# A minibinder against dihydroneopterin aldolase

Target, dihydroneopterin aldolase from Pseudomonadota: MTGKPARLVATERESAPIVAPVAAYCQVMLDDIPVHADIGVLSAEIGVQQPLFVHVTLDVTPPEADELVQTFDYRGIHAAAQALGQERIALIETFARRLAEHCLADRRVMVAEVRVDKPRAIPGSMARTRIRLTRSA

Starting binder, 64 residues: GPDDTALNENGETYFEYMVRAYSRSYGRLSEEVLRLLREVLNLDVSDPDYAEKFAEFSRALEAQ

The two are predicted to dock like this:
Amino acid sequence: MTGKPARLVATERESAPIVAPVAAYCQVMLDDIPVHADIGVLSAEIGVQQPLFVHVTLDVTPPEADELVQTFDYRGIHAAAQALGQERIALIETFARRLAEHCLADRRVMVAEVRVDKPRAIPGSMARTRIRLTRSA
Amino acid sequence: GPDDTALNENGETYFEYMVRAYSRSYGRLSEEVLRLLREVLNLDVSDPDYAEKFAEFSRALEAQ
Repeated sequence: MTGKPARLVATERESAPIVAPVAAYCQVMLDDIPVHADIGVLSAEIGVQQPLFVHVTLDVTPPEADELVQTFDYRGIHAAAQALGQERIALIETFARRLAEHCLADRRVMVAEVRVDKPRAIPGSMARTRIRLTRSA
Repeated sequence: GPDDTALNENGETYFEYMVRAYSRSYGRLSEEVLRLLREVLNLDVSDPDYAEKFAEFSRALEAQ
């Protein structure tokens, strides 16, 4: 294959019209993850499982080929959320931060946004938090 | 029950929201799981029966 990527690299330098795509990302979204967790600061909540519903949105570098090994495996997100649910965490903000940090451990993840819904945190109400972390430079 | 009339931004009660969310992970919920979920939703976390009822719900959910 003599026309190997050198020409593609050269055209990237030569093709800089203002309308060309500047950056690409792929969003991976996993919604409605139920997690049964010992969470909350009230004495009645300690040692008692409550339902959380976890939603994750990741901006990842897009895969270069249609192959599983080259795509982000969102099943790891679900497993990480379940593993966090096995720990005693007092604040839903802390839960969300730790899951977002876990997602950022994968170098393909540029932005991790985690939202956690805790039904019944206040009678008749749902407590929600959203943490958005970006990869540090 | 305490959440029967309140709706979220998608027009769902708590029960409807939780059914949708659990169904994404567990598939269609059995009638027993739905009944237990309603029983859990009728208890406050401070109720002495809450932990046992939630454990019963959780076991039924995992078993279906």

The site consists mainly of the target's strands, which present P34, H36, P51, F53, H55, D117, M126 and R128. Around them are loops carrying D32, V48, Q49, R120 and S125. The binder lays helix 1 across the strands, while helix 3 and the loop leading into it meet the region around the target's V48.

All structures and effects here come from computational prediction, and none has been confirmed by experiment. Each trial makes one replacement in the reference, the best design so far, and is judged against it.

## The middle of helix 1

Trial 1, A21->Y, is predicted to be very harmful. The binder's A21 rests against the target's D32 and F53, whereas the tyrosine variant has no reliable bound pose from which to read contacts. Alanine lets a helix lie close to a surface, and the likely problem is that a large ring has no room here. The reference keeps alanine.

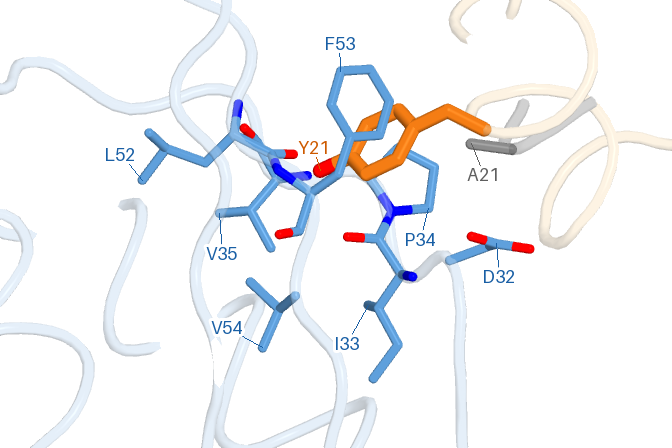
A21->Y laid onto the earlier design's pose near the target's D32, P34 and F53, with the old side chain gray, the new one orange and target residues blue. The close-ups each come from a single predicted structure, whose polar contacts are dashed; a bond that most other predictions lack is treated as absent in the text.

In trial 2, M18->Y is predicted to be harmless, though it brings no gain. Methionine lies on the target's P51 and F53; tyrosine keeps P51 and trades F53 for P119. Nearby, the binder's Y14 and Y17 also reach the target's P119, and its L41 meets R120. However, Y14 loses its hold on the target's M126, and Y17 loses a hydrogen bond to H55. These shifts may roughly cancel, and M18 stays.

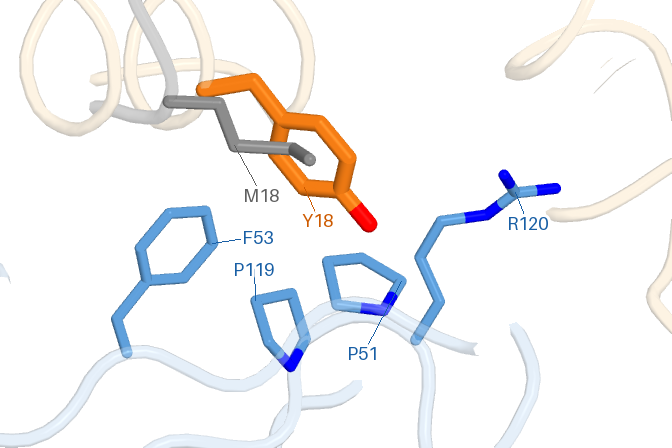
M18->Y beside the target's P51, F53, P119 and R120.

## Helix 3 and the binder's loops

Trial 3 puts A51->E into helix 3, with no predicted effect. Alanine only grazes the target's V48. The longer glutamate leans on it, but the binder's V45 loses its own contact with V48. One contact seems to substitute for another, and the replacement is not kept.

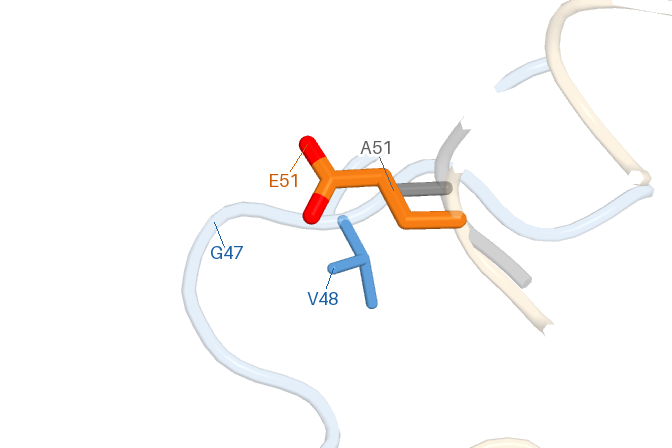
A51->E next to the target's G47 and V48.

L43->I, in trial 4, is predicted to do severe harm. The binder's L43 sits in the loop after helix 2 and makes a backbone hydrogen bond to the target's R120. With isoleucine, the complex cannot be modelled with confidence. Isoleucine has the same size as leucine but branches closer to the backbone, so it may disturb the loop's shape, although the contacts cannot show this.

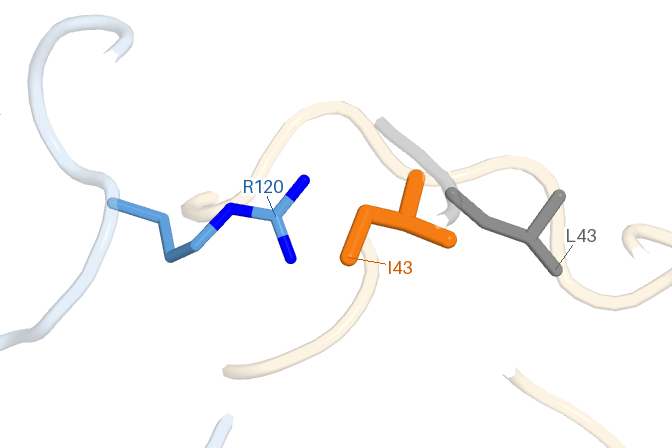
L43->I laid onto the earlier design's pose, with the target's R120.

Trial 5, L43->W, is also predicted to be very harmful. Again, no dependable pose emerges, so the fate of the bond to the target's R120 is unknown. Tryptophan's double ring may be too large for the space that leucine occupies. The reference retains L43.

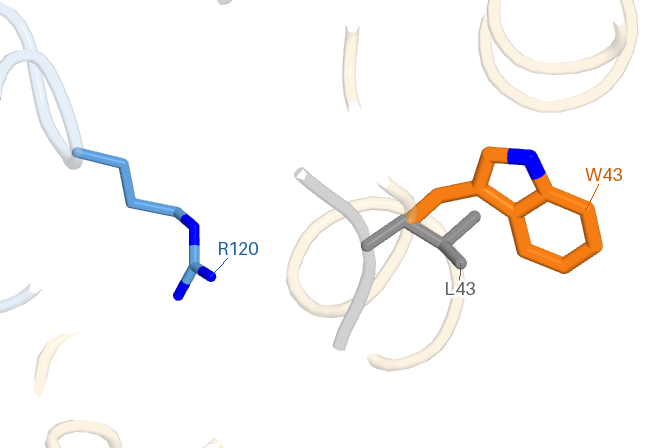
L43->W with the target's R120.

For trial 6, N10->D is predicted to be helpful. Neither residue makes a lasting contact with the target from this loop before helix 1. The only change noted elsewhere is the loss of a hydrogen bond from the binder's Y50 to the backbone of the target's Q49, so the contacts do not explain the gain. Aspartate adds a negative charge with little change in shape, which might steady the loop or suit the target's nearby arginines. The design with D10 becomes the reference.

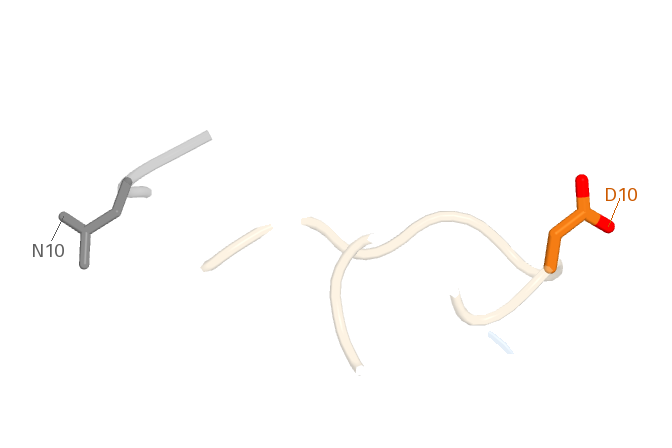
N10->D with the old binder laid onto the new pose, where no target residue is close enough to be drawn.

## Around the target's H36

Trial 7 tests F57->Y in helix 3 and is predicted to be harmless. Phenylalanine just brushes the target's H36, and tyrosine has no consistent target contact. The added hydroxyl appears to find no partner across the interface, and F57 remains.

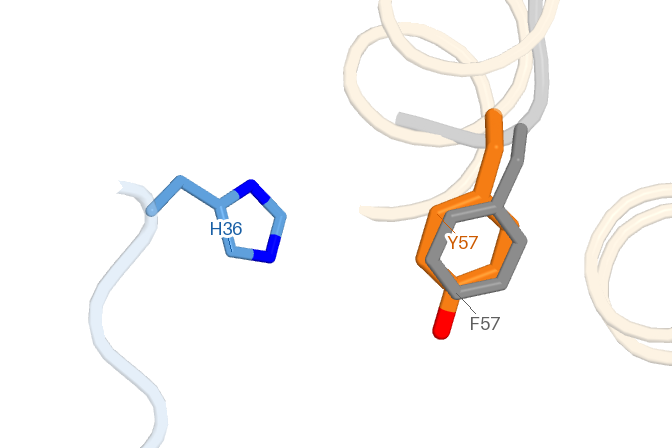
F57->Y near the target's H36.

In trial 8, the prediction for Y22->F in helix 1 is strongly harmful. Tyrosine lies against the target's P34, H36 and F53 and hydrogen bonds to H36. Phenylalanine still meets P34 and F53 but loses both the bond and the packing with H36. Since the two side chains differ only by a hydroxyl, that group probably anchors the ring to the histidine. Y22 is retained.

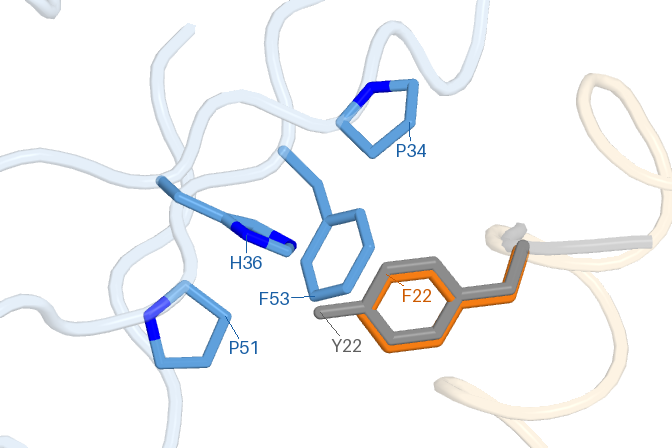
Y22->F among the target's P34, H36, P51 and F53.

## The V48 and R120 loops and the binder's N-terminus

A51->G, in trial 9, makes no appreciable difference to the prediction. Like alanine, glycine is only marginally in touch with the target's V48. Together with the glutamate variant, this suggests that the interface asks little of the side chain at binder position 51. Alanine stays.

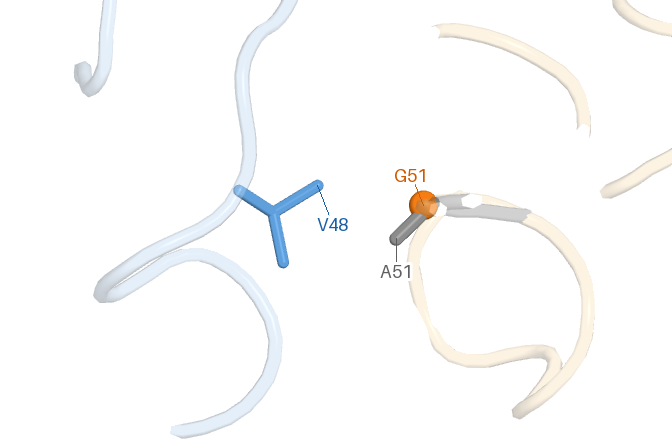
A51->G beside the target's V48.

Trial 10, L43->F, is predicted to be harmless. Phenylalanine makes no persistent target contact, so the backbone bond to the target's R120 is gone. The binder's Y50 regains its bond to the backbone of the target's Q49, while M18 loses a contact with P119 that it has in the current reference.

Because this variant does without the R120 bond, losing that bond is unlikely to account for the isoleucine and tryptophan results. Shape is a more plausible cause: leucine and phenylalanine both lack isoleucine's early branch and are smaller than tryptophan. The reference keeps leucine.

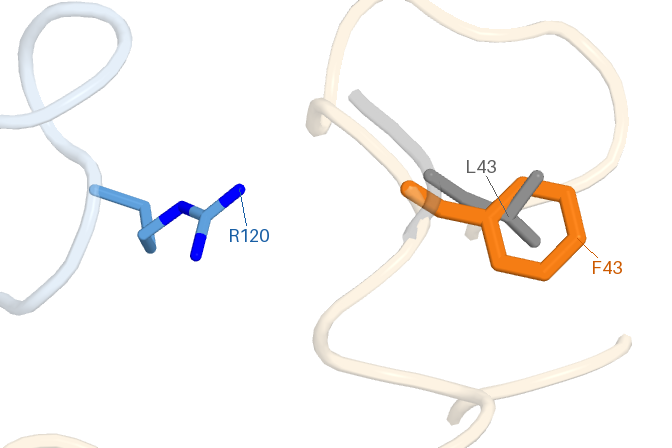
L43->F with the target's R120.

With V45->L in trial 11, the predicted effect is neutral. In the reference, the binder's V45 touches the target's E45 and Q50; leucine keeps Q50 and reaches R120 in place of E45. The binder's Y14 loses its contact with the target's R120, and the Y50 bond to Q49 returns. The longer side chain seems only to redistribute contacts, and it is not carried forward.

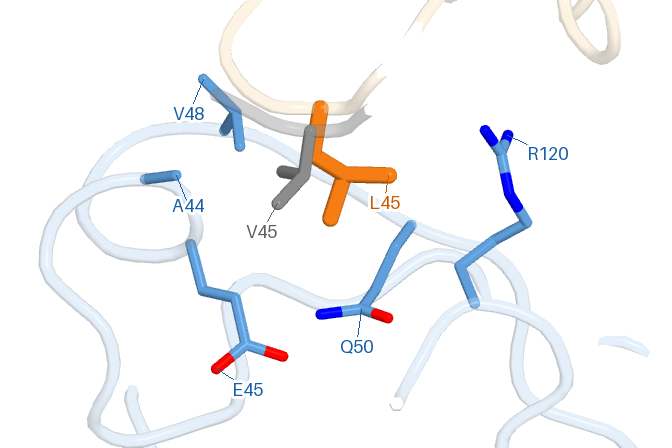
V45->L among the target's A44, E45, V48, Q50 and R120.

Trial 12 makes the replacement D3->N, which is predicted to be harmless. Neither side chain engages the target steadily from the binder's N-terminal loop. The bond from the binder's Y50 to the target's Q49 reappears here too, again without benefit, which suggests that it counts for little. D3 is left in place.

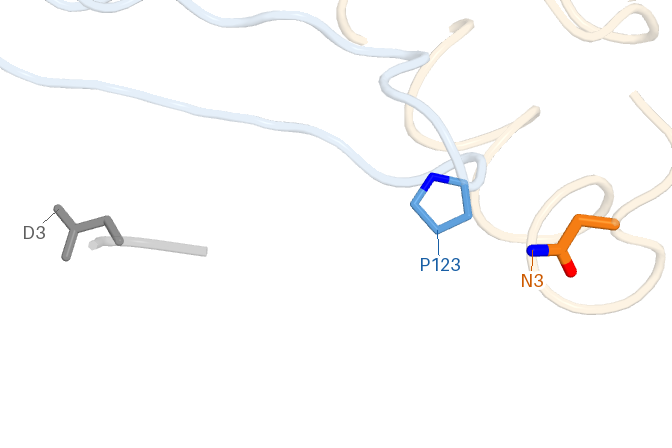
D3->N with the old binder laid onto the new pose, and the target's P123.

## The first half of helix 1

In trial 13, Y14->N is predicted to be very helpful. In the reference, the tyrosine presses against the target's R120, S125 and M126 and hydrogen bonds to the backbone of S125. Asparagine keeps that hydrogen bond and gives up the packing.

A shorter list of contacts therefore goes with a much better prediction. One reading is that the ring crowds this target loop, whereas a small amide satisfies the exposed backbone and lets the helix settle. The contacts alone do not establish that. N14 joins D10 in the new reference.

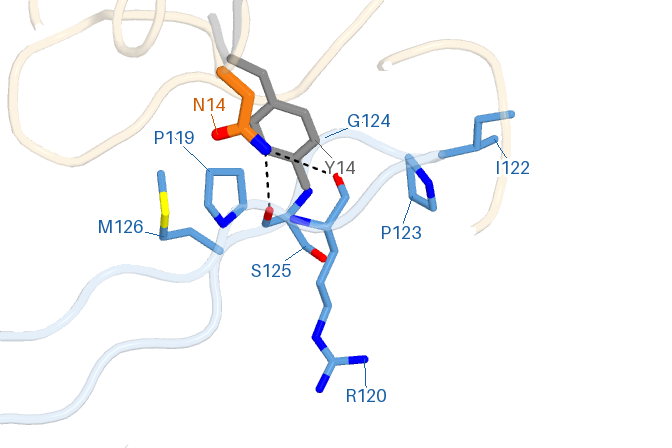
Y14->N beside the target's P119, R120, G124, S125 and M126.

Trial 14, M18->F, is predicted to be harmful. Phenylalanine keeps methionine's contacts with the target's P51, F53 and P119 and adds R120, but its neighbors lose ground. The binder's N14 no longer bonds to the backbone of the target's S125, and Y17 loses both its bond to H55 and its packing against D117.

Both rings tried at position 18 cost Y17 its bond to H55, which suggests that a rigid side chain shifts the helix where flexible methionine adapts. Tyrosine is tolerated in a design that still has Y14, so the differing outcomes could reflect either the background or the ring itself. M18 stays.

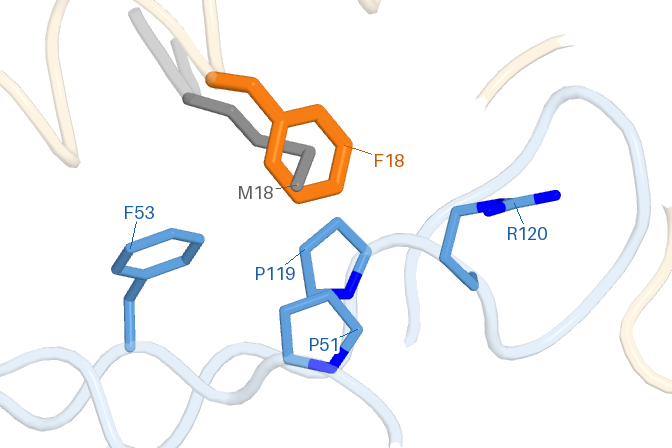
M18->F against the target's P51, F53, P119 and R120.

Y17->H, in trial 15, is predicted to harm the design. Tyrosine covers the target's F53, D117 and M126 and hydrogen bonds to H55 and D117. Histidine retains only the M126 contact, and a new bond from the binder's N14 to the backbone of the target's P119 does not make up the difference. Although histidine can form hydrogen bonds, it is probably too short to reach tyrosine's partners. The reference keeps Y17.

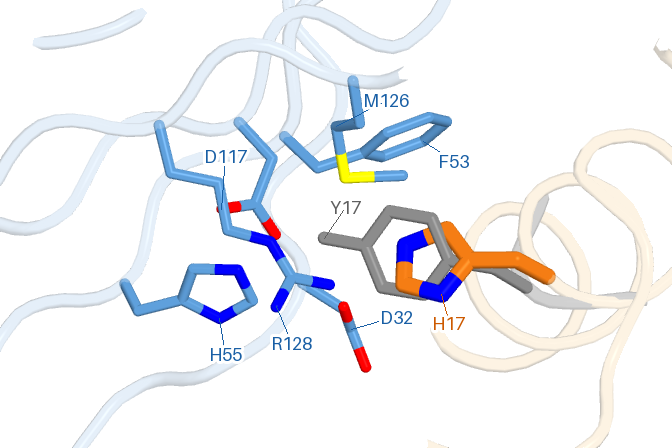
Y17->H among the target's F53, H55, D117 and M126.

## The flanks of the site

Trial 16, D44->E, leaves the prediction essentially unchanged. Aspartate in this binder loop has no regular target contact, and the longer glutamate only skims the target's R120 and P123. No salt bridge with the arginine appears. The binder's N14 picks up a bond to the backbone of the target's P119, without a net gain, and D44 remains.

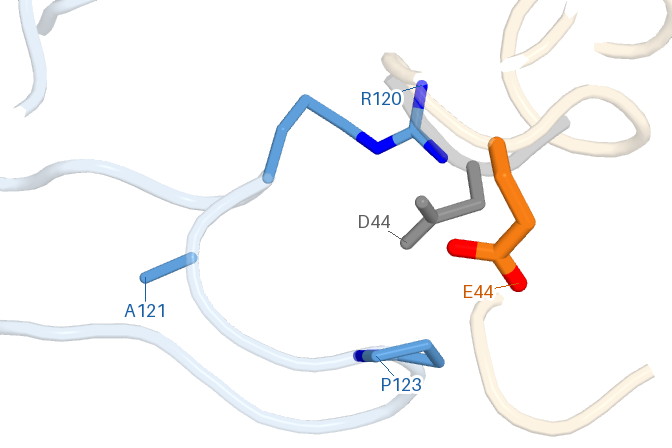
D44->E near the target's R120, A121 and P123.

In trial 17, S25->Y in helix 1 is predicted to be harmless. Serine touches the target's P34; tyrosine keeps that contact and extends to H78, adding packing and a hydrogen bond. There appears to be room for a ring here, but contacts at the rim compete with water and may be worth little. The replacement is not adopted.

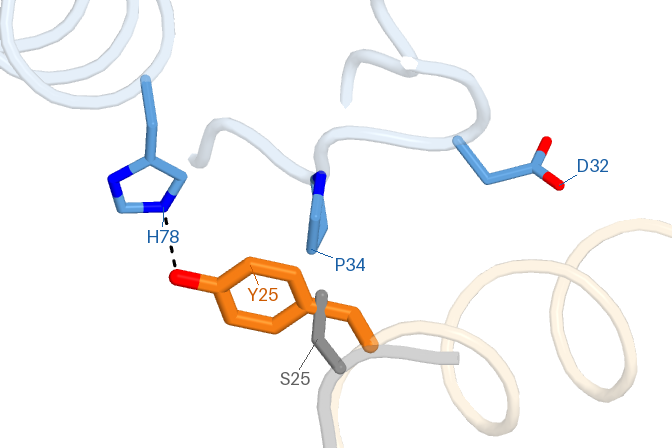
S25->Y with the target's D32, P34 and H78.

F54->Y in helix 3, tested in trial 18, is predicted to be neither helpful nor harmful. Both rings rest on the target's H36, Q49, Q50 and P51, and tyrosine adds a hydrogen bond to H36. That histidine already has a partner in the binder's Y22, which may be why another bond adds nothing. F54 stays.

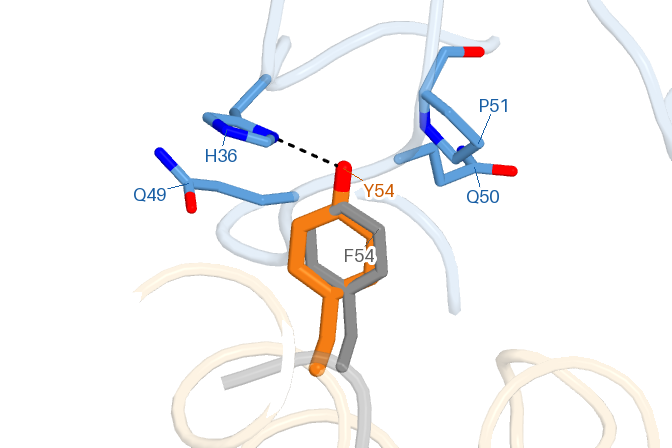
F54->Y against the target's H36, Q49, Q50 and P51.

## What the target favors

The best design is the reference from trial 13, carrying N10->D and Y14->N. It is predicted to be far better than the start, and its interface is modelled with confidence.

Final binder: GPDDTALNEDGETNFEYMVRAYSRSYGRLSEEVLRLLREVLNLDVSDPDYAEKFAEFSRALEAQ

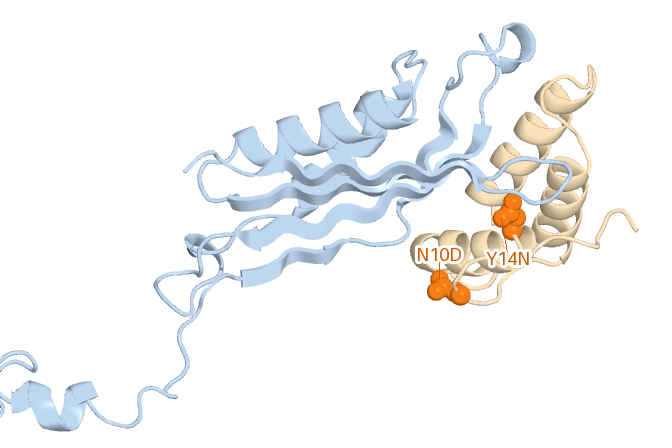
The whole final complex, with the target pale blue, the binder pale orange and the side chains that differ from the start as orange spheres.

The predictions favor a helix 1 that fits closely over the target's strands. Tyrosine at binder position 22 reaches the target's H36, and tyrosine at 17 reaches H55 and D117. Around the target's F53, a small alanine at 21 and a flexible methionine at 18 suit the available space. Position 14 does better with a compact asparagine facing the backbone of the target's S125, and position 10 prefers aspartate for reasons the contacts leave open.

The binder's E9 forms a salt bridge with the target's R128, and its R20 and R24 pair with D32, although these positions are untested. On the other flank, the binder's V45, Y50 and F54 cover the target's V48 to P51 stretch, where either phenylalanine or tyrosine serves at 54.

The predictions argue against tyrosine at 21 or 14, phenylalanine at 22 or 18, histidine at 17, and isoleucine or tryptophan at 43. Binder positions 3, 25, 44, 45, 51 and 57 tolerate the replacements tried but gain nothing from them. Overall, the predictions favor preserving the fit and hydrogen bonds of helix 1 over adding contacts around the edge.